Mutations in an antibody Fv directed at an ASCH domain-containing protein

The surface covered by this Fv lies on an ASCH domain-containing protein from Bacillota. It comprises a helix and loop near the N-terminus, a second helix and loop further along the chain, and several strands, one close to the C-terminus. Every structure and binding effect described here is a computational prediction, not a measurement.

Target sequence, possibly one domain of the protein: MFALNFQSSHHEELLQSRIKNCTVRLGDLREVYAENSLVWITFGKKLSPRKKMYQAIIDKIHIKKFSQLTAEDLVHQNPTITTTEELIKFFETLYAKSISPNDIVSVIYFSEVLGE

Starting Fv: VH: EVQLVESGGGLVQPGGSLRLSCAASGFTIKYGYLHWVRKAPGKGLEWVARIDPYDGDTRYADSVKGRFTISADTSKNTAYLQMNSLRAEDTAVYYCSRWLNTRGQYGWYWGQGTLVTVSS VL: DIQMTQSPSSLSASVGDRVTITCRASQDIGNFLAWYQEKPGKAPKLLIYSAIVLQSGVPSRFSGSRSGTDFTLTISSLQPEDFATYYCQQYLGYRLTFGQGTKVEIK

Predicted structure:
């Protein structure tokens, strides 16, 4: 079973509350993640042990350019983010490289798996 | 089917006590926050308390601190609100609520409420 | 504490009218805002979450918007079943805070 790992304490809080149900990742990740597959939602900073938070199912994977992200995508990903430009700047910092609005992202929606 | 069902409301005299229950089905309460919210007659909605059932962390509105205790029994998939030293201003419909992210159910979900009347 | 100032406290309107209700947050809450419809004897019904997203099963005549700390619920064409009290709710952090409510009455 694959994992969706998160490193930000803000994302950890949003995942704990279940408010965050979408993640935007650079590139086309359909070779790694599949719709209707199970994943662990995990938290752990680089060089730290990763904690399993809960099990989820991938509901949808959309491949989009940054320029095609909707306001709805942004608020499901993080209700603090208001514009695609903010997200692009975050990715430029994270990946230490220039990011174009035409670059491809995987928009991954997920839902918690119900117990039993 | 996701459900939250409150129970335990009733008529009680000032200074009395009641214990409310919030029974959950279709998801486990162990993971995520559960809130109590109340609506008094002629007034708006007021947040009362929150619990994280995973580690037992609790938070309370100032109006109820020291009198109310929120708790959870994850083996019964049920949260509770123990209400002590009740006052007339505690008269309200009490709801439990939480945010869900399950397949098909996303956002804030509420029970039907249970009425607490504090009157002599 | 984050306070939500909701206005108006009540309004009278006719079927078919456009209705707007506003909430102002006392500090930046991002898009952590929900709108509810409440009718007597029933639990609050979620209409809008994340300031702008329509809840599943809610009619498209309802919409939400945000400008800074000002949030608006709009009903584009009021229907008979829309007579109710409406509340905003902020949910940044552990404490939930509600607006005072807006009662929508038939003219």
């Amino acid at each position: 079973m694959f994992a969706l790992n998160f490193q930000s304490s803000h994302h950890e809080e949003l995942l704990q509350s279940r408010i965050k149900n979408c993640t935007v990742r650079l590139g086309d990740l359909r070779e790694v993640y599949a719709e209707n597959s199970l994943v662990w939602i995990t938290f752990g900073k680089k060089l730290s042990p990763r904690k399993k938070m809960y099990q989820a199912i991938i509901d949808k994977i959309h491949i989009k350019k940054f320029s095609q992200l909707t306001a709805e995508d942004l608020v499901h990903q993080n209700p603090t983010i208001t514009t695609t430009e903010e997200l692009i700047k975050f990715f430029e910092t994270l990946y230490a490289k220039s990011i174009s609005p035409n670059d491809i992202v995987s928009v991954i929606y997920f839902s918690e798996v119900l117990g039993e | 089917e996701v459900q939250l069902v409150e129970s335990g409301g009733g008529l009680v005299q000032p200074g009395g006590s009641l214990r409310l229950s919030c029974a959950a089905s279709g998801f486990t309460i162990k993971y995520g926050y559960l809130h109590w919210v109340r609506k008094a007659p002629g007034k708006g909605l007021e947040w009362v308390a929150r619990i994280d059932p995973y580690d037992g962390d609790t938070r309370y509105a100032d109006s109820v601190k020291g009198r109310f205790t929120i708790s959870a029994d994850t083996s019964k998939n049920t949260a509770y609100l123990q209400m002590n030293s009740l006052r007339a201003e505690d008269t309200a419909v009490y709801y439990c609520s939480r945010w869900l992210n399950t397949r098909g159910q996303y956002g804030w979900y509420w029970g039907q409420g249970t009425l607490v009347t504090v009157s002599s | 504490d984050i306070q939500m100032t909701q206005s108006p406290s009540s309004l009278s309107a006719s079927v078919g009218d456009r209705v707007t209700i506003t909430c102002r947050a006392s500090q930046d809450i991002g898009n952590f805002l929900a709108w509810y419809q409440e009718k007597p004897g029933k639990a609050p019904k979620l209409l809008i979450y994340s300031a702008i997203v329509l809840q599943s099963g809610v009619p498209s005549r309802f919409s939400g918007s945000r400008s800074g700390t000002d949030f608006t619920l709009t009903i584009s064409s009021l229907q008979p079943e829309d007579f109710a009290t409406y509340y905003c709710q902020q949910y940044l952090g552990y404490r939930l805070t509600f607006g005072q409510g807006t009662k929508v009455e038939i003219k």

Numbering is sequential along each chain. Binder residues are marked VH or VL, and unmarked residues belong to the target. Initially, VH CDR-H3 reaches from the R18 and I19 loop across to D59 and E112, while VL covers the stretch from A71 to P79. Each mutant is built on the running best and compared with it.

A change is made to CDR-H1: VH G32->A. The predicted outcome for binding is a decline. The glycine only grazes Q16, and the alanine makes no steady contact. VH Y31 gains a backbone hydrogen bond to R18, VH Y33 meets Q16 and VH R98 forms a salt bridge with E112, but VH N101 loses its hydrogen bond to the F110 backbone. The added methyl may shift the loops, although the contacts do not clearly explain the decline. The glycine stays.

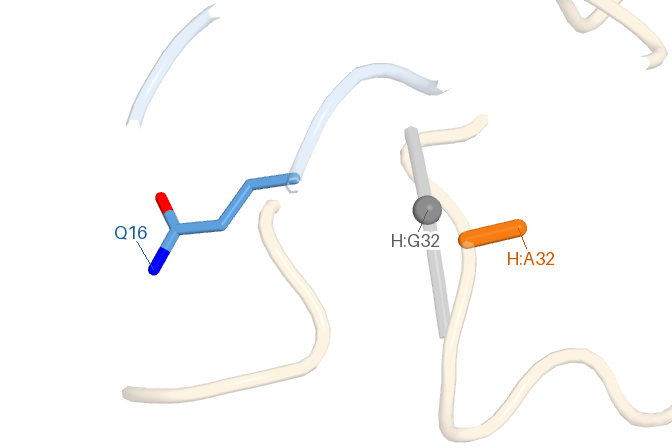
VH G32->A beside target Q16, with the old side chain in gray, the new one in orange and the target in blue. These views use one predicted model apiece and draw its polar contacts as dashes; only those that persist from model to model count as bonds in the text.

VL N31->V, in CDR-L1, is predicted to be strongly unfavorable for binding. The asparagine lies against V75 and P79 and bonds to the P79 backbone through both its side chain and its main chain. Valine keeps the nonpolar contacts but loses the hydrogen bonds. It has no amide to offer, and its branching may also disturb the main chain, so this site appears to need precise polar pairing. The mutation is dropped.

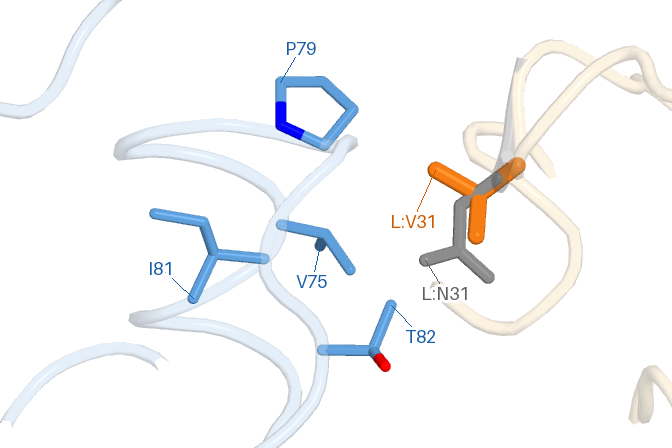
VL N31->V with target V75, P79, I81 and T82.

The next change is VL N31->L + VL Y49->H. The predicted hold on the target is much looser. The model cannot place this mutant reliably, so its contacts are unknown. Leucine is close to asparagine in shape but lacks the amide that bonds to P79. Histidine is shorter than the framework tyrosine, which touches and hydrogen-bonds to H76. Either loss could matter, and neither mutation is kept.

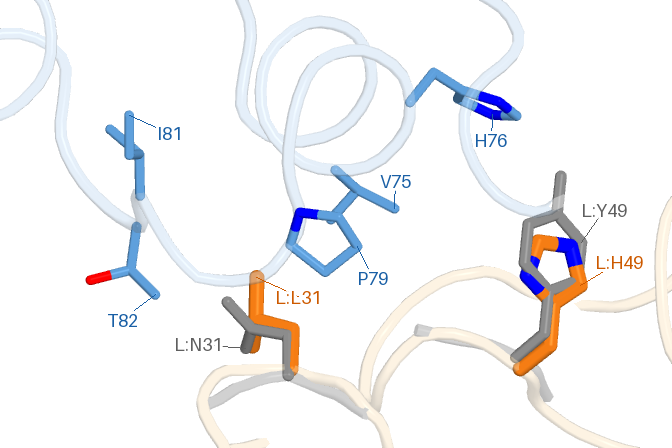
VL N31->L + VL Y49->H with target V75, H76, P79, I81 and T82.

With VH G26->N in place, the binder roughly matches the running best in predicted binding. Both residues merely brush L114 from the edge of CDR-H1, and the new amide finds no partner. The starting design remains the running best.

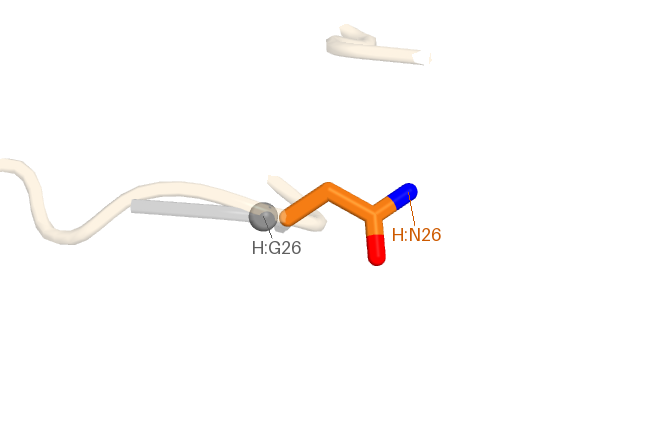
VH G26->N, with no target residue near enough to be drawn.

The mutant VL N31->Q + VL I52->V shows a large fall in predicted affinity. No dependable arrangement of the complex emerges. Glutamine retains the amide but carries it a methylene further out, possibly past its place at P79. Valine shortens the CDR-L2 side chain that rests against A71 and V75. The effects cannot be separated, and both are discarded.

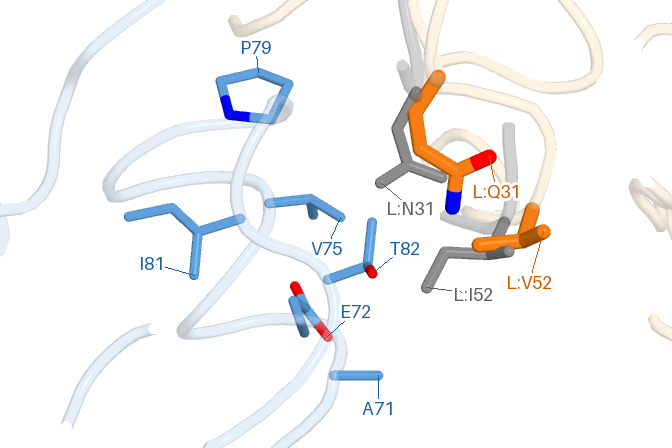
VL N31->Q + VL I52->V with target A71, E72, V75, P79, I81 and T82.

A change is made to CDR-H1: VH Y33->F. The predicted outcome for binding is an improvement. The ring lies against S17 with or without its hydroxyl. VH G32 gains a main-chain hydrogen bond with Q16 and VH Y106 gains a hydrogen bond to N21, while VL F32 loses contact with I19. The hydroxyl has no partner on the target, and removing it may let the loop settle closer. This mutant becomes the running best.

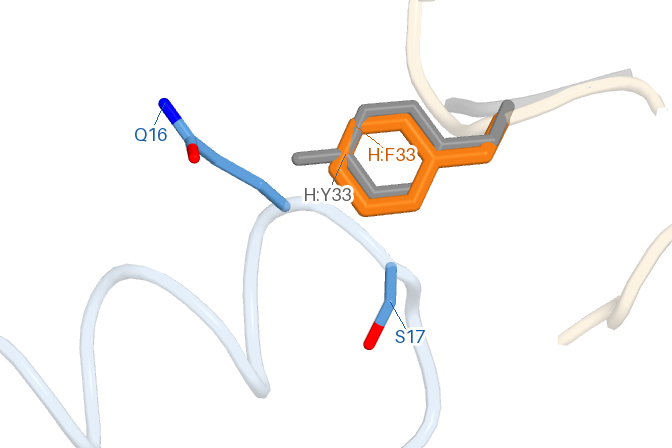
VH Y33->F with target Q16 and S17.

VH R98->W, at the base of CDR-H3, is predicted to be highly unfavorable for binding. The arginine sits near R18, so replacing it removes an apparent repulsion, yet the mutant cannot be positioned with confidence. The arginine may support the loop's shape, or the indole may be too bulky; the contacts do not settle this. The arginine is retained.

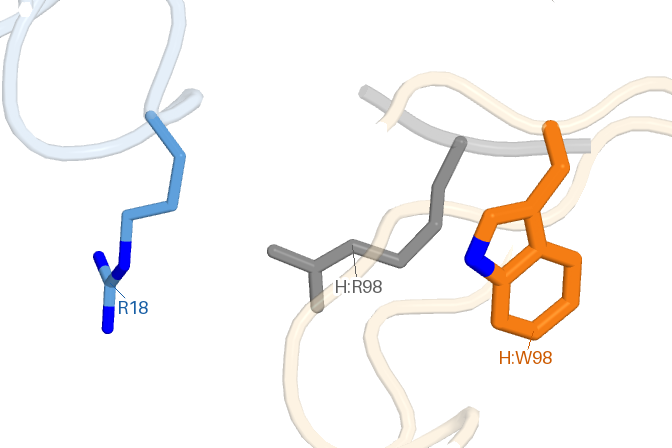
VH R98->W beside target R18.

The next change is VH T102->A + VH R103->F, at the tip of CDR-H3. The predicted hold is far looser. The modelled complex is too uncertain to yield contacts. In the running best, the threonine only skims S111, E112 and L114, whereas the arginine hydrogen-bonds to N36, lies along I57 and forms a salt bridge with D59. Phenylalanine cannot supply those polar interactions, making it the likelier cause, though it is not tested alone. The pair is rejected.

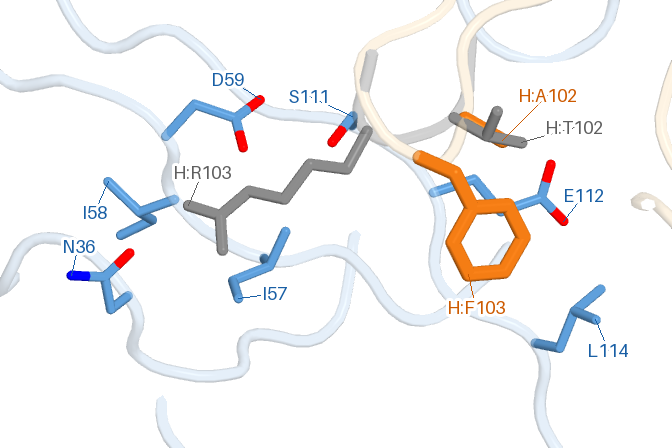
VH T102->A + VH R103->F with target N36, I57, I58, D59, S111, E112 and L114.

With VH W99->L + VL I52->M in place, the binder falls far short of the running best in predicted binding. Its placement is unresolved. The CDR-H3 tryptophan covers R18 and I19 and hydrogen-bonds to the R18 backbone, while leucine is smaller and has no side-chain donor. Methionine puts a flexible chain where the branched isoleucine meets A71 and V75. Both could contribute, and neither is carried forward.

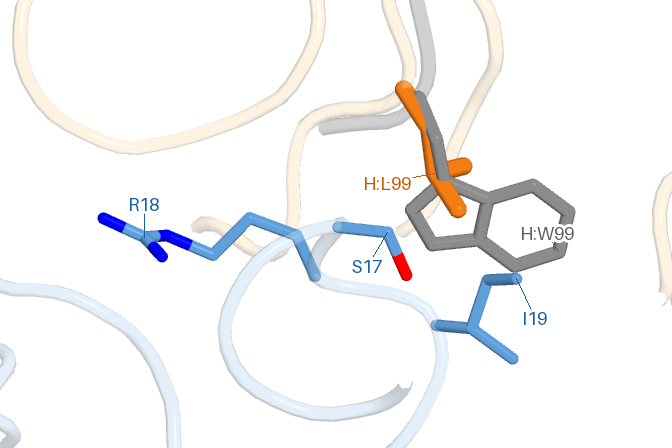
VH W99->L with target S17, R18 and I19.

The CDR-H3 mutant VH Y106->N is down in predicted affinity. The tyrosine fits among I19, N21 and H76 and hydrogen-bonds to N21 and the I19 backbone. Asparagine makes only glancing contact with N21 and H76. VH R103 gains contact with D59 and a bond to the I58 backbone, but the hydrogen bonds from VL Y49 to H76 and from VL R66 to T82 disappear. A small polar residue probably leaves this space underfilled. The running best is unchanged.

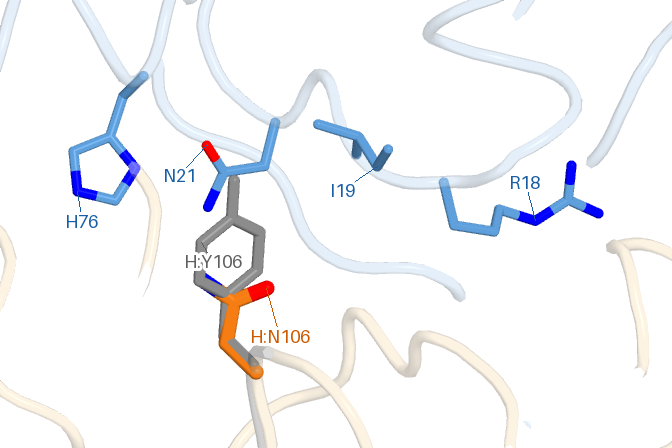
VH Y106->N with target R18, I19, N21 and H76.

Changes are made to both chains: VH T102->L + VL G30->D. The predicted outcome for binding is an improvement. Leucine turns the threonine's marginal contacts into packing against E112, plausibly along its aliphatic portion. In CDR-L1, aspartate reaches T80, where glycine only grazed P79. VH R103 gains a hydrogen bond to the I58 backbone and VL F32 regains I19, while VH Y106 loses its bond to N21. Both mutations extend loosely engaged positions, and neither can be credited alone. The pair enters the running best.

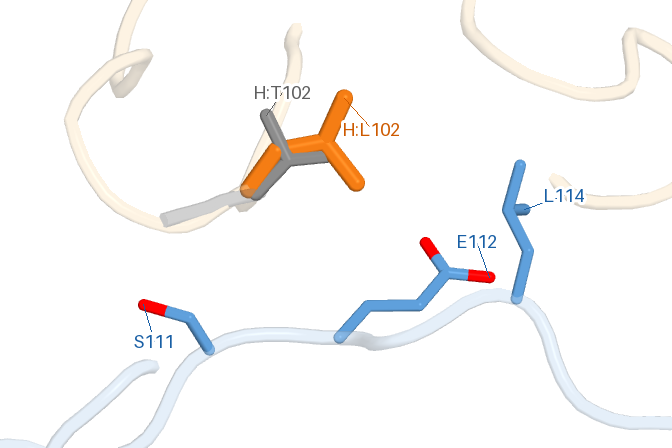
VH T102->L with target S111, E112 and L114.

VH D57->E, in CDR-H2, is predicted to be about neutral for binding. Neither residue makes steady contact with the target and the charge is conserved, so the extra methylene has little to act on. The aspartate stays.

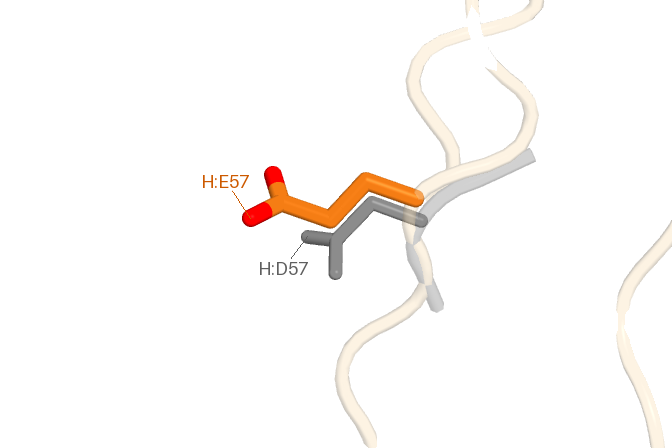
VH D57->E, with no target residue within drawing range.

The next change is VH N101->T + VH L102->Y. The predicted hold is much looser. Threonine keeps the contact with R18 and the main-chain bond to E112, and adds contact with N21 and a side-chain bond to the E112 backbone, but loses the asparagine's bond to F110. Tyrosine lies against L114 instead of E112.

The rest of CDR-H3 rearranges as well. VH R98 forms a salt bridge with E112, VH R103 gives up I57 and I58 for a backbone bond to S111, and VH Y106 bonds to D59 instead of I19. This suggests a displaced loop whose new contacts do not compensate for those lost. Both mutations are dropped.

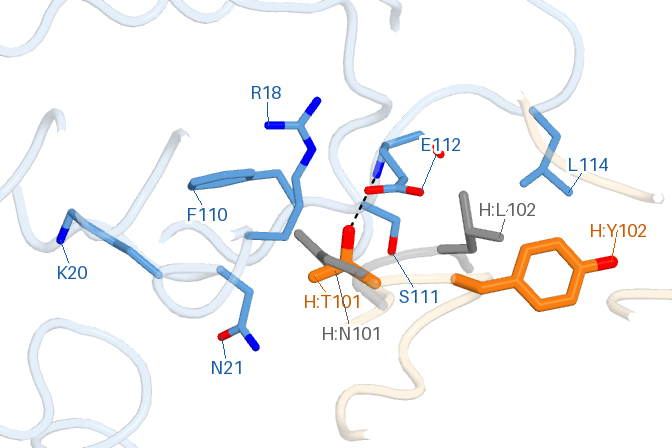
VH N101->T + VH L102->Y with target R18, K20, N21, F110, S111, E112 and L114.

With VH Y106->F + VL N31->E + VL F32->Y in place, the binder greatly underperforms the running best in predicted binding. No trustworthy complex is obtained. The VH mutation removes the hydroxyl that bonds to the I19 backbone. Glutamate cannot donate a hydrogen bond as the asparagine does, which by now engages T82 as well as P79. The new VL tyrosine adds a hydroxyl to a ring surrounded by L14, I19, P79 and T80. The loss cannot be assigned to one mutation, and the set is rejected.

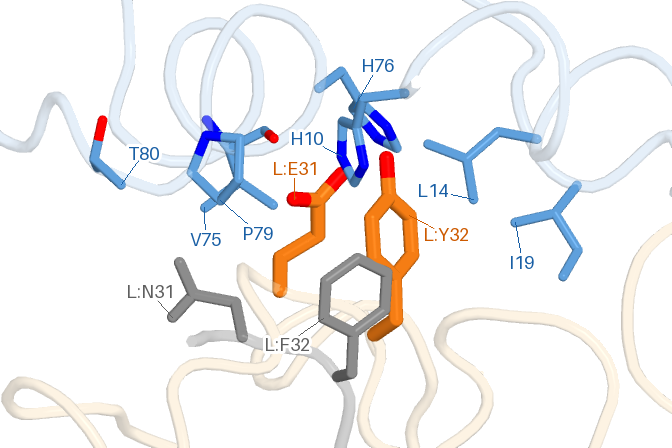
VL N31->E + VL F32->Y with target H10, L14, I19, V75, H76, P79 and T80.

The mutant VH L102->Y + VL S50->R drops sharply in predicted affinity. Its position on the target is uncertain. Tyrosine replaces the leucine at E112, and a long, charged arginine replaces the small CDR-L2 serine facing V75. Crowding at either site is plausible but unproven. Neither mutation is kept.

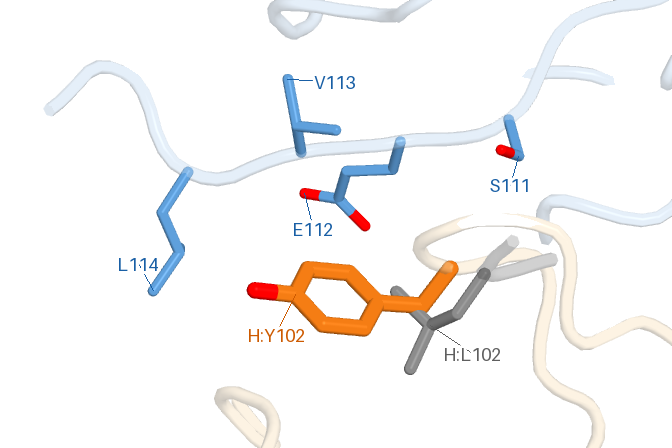
VH L102->Y with target S111, E112, V113 and L114.

A change is made to CDR-L2: VL S50->V. The predicted outcome for binding is a decline. Valine keeps the serine's contact with V75 and adds P79, and VH R103 gains contact with D59. However, VL Y49 loses its hydrogen bond to H76 and VH F33 leaves S17. Even modest extra bulk here may push the Fv out of position. The serine stays.

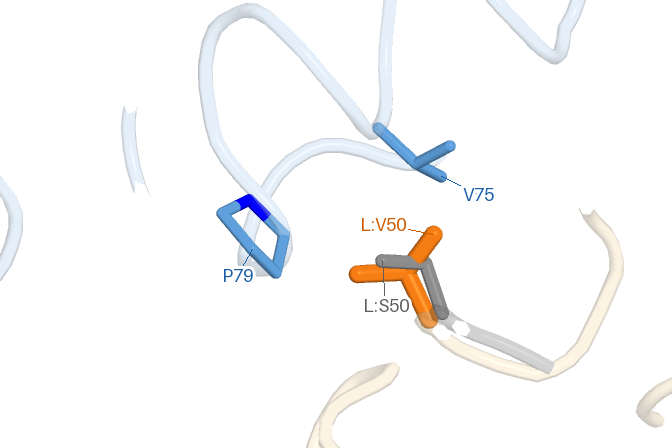
VL S50->V with target V75 and P79.

VH L34->I + VH P53->T + VH Y106->F is predicted to be favorable for binding. The first two positions, in CDR-H1 and CDR-H2, make no steady target contact before or after. Phenylalanine loses the bond to the I19 backbone but still fits among I19, N21 and H76, suggesting that the ring matters more than its hydroxyl. VH Y31 gains a backbone bond to R18, VH F33 reaches Q16 and VH D52 hydrogen-bonds to Q16, while VH R103 loses its bond to I58. The noncontacting mutations may adjust their loops, but individual contributions are unknown. All are carried forward.

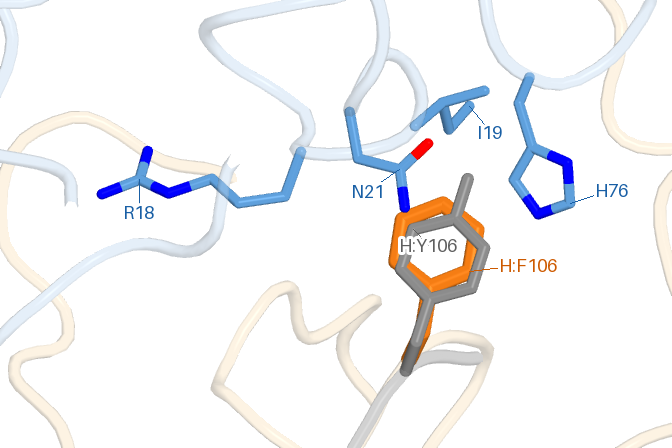
VH Y106->F with target R18, I19, N21 and H76.

This last mutant is the best design overall, with a confidently modelled interface and far better predicted binding than the start. It carries VH Y33->F + VH L34->I + VH P53->T + VH T102->L + VH Y106->F + VL G30->D.

Final Fv: VH: EVQLVESGGGLVQPGGSLRLSCAASGFTIKYGFIHWVRKAPGKGLEWVARIDTYDGDTRYADSVKGRFTISADTSKNTAYLQMNSLRAEDTAVYYCSRWLNLRGQFGWYWGQGTLVTVSS VL: DIQMTQSPSSLSASVGDRVTITCRASQDIDNFLAWYQEKPGKAPKLLIYSAIVLQSGVPSRFSGSRSGTDFTLTISSLQPEDFATYYCQQYLGYRLTFGQGTKVEIK

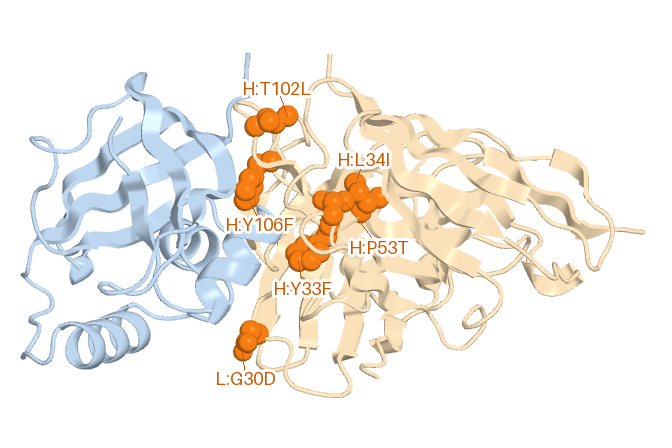
The final complex, with the target in pale blue, the binder in pale orange and the side chains that differ from the start as orange spheres.

Against this target, the predictions favor aromatic side chains around the N-terminal helix and loop: phenylalanine at VH 33 for Q16 and S17, tryptophan at VH 99 for R18 and I19, and a ring at VH 106 between I19, N21 and H76. The favored designs also keep VL F32 beside L14 and P79, and VL I52 against A71 and V75. Their polar anchors are VL N31 at the P79 backbone, VL Y49 at H76, VH N101 along F110 and E112, and VH R103 at N36 and D59, although only VL N31 among these is mutated alone. At the margins, leucine at VH 102 and aspartate at VL 30 are favored as a pair.

The predictions argue against replacing VL N31, enlarging VL S50 or VH G32, putting a small polar residue at VH 106, or putting tryptophan at VH 98. Tyrosine at VH 102 is suspect, though seen only in combinations. Added contacts are not enough in themselves, and the predictions tend to favor those that leave the Fv's polar anchors in place.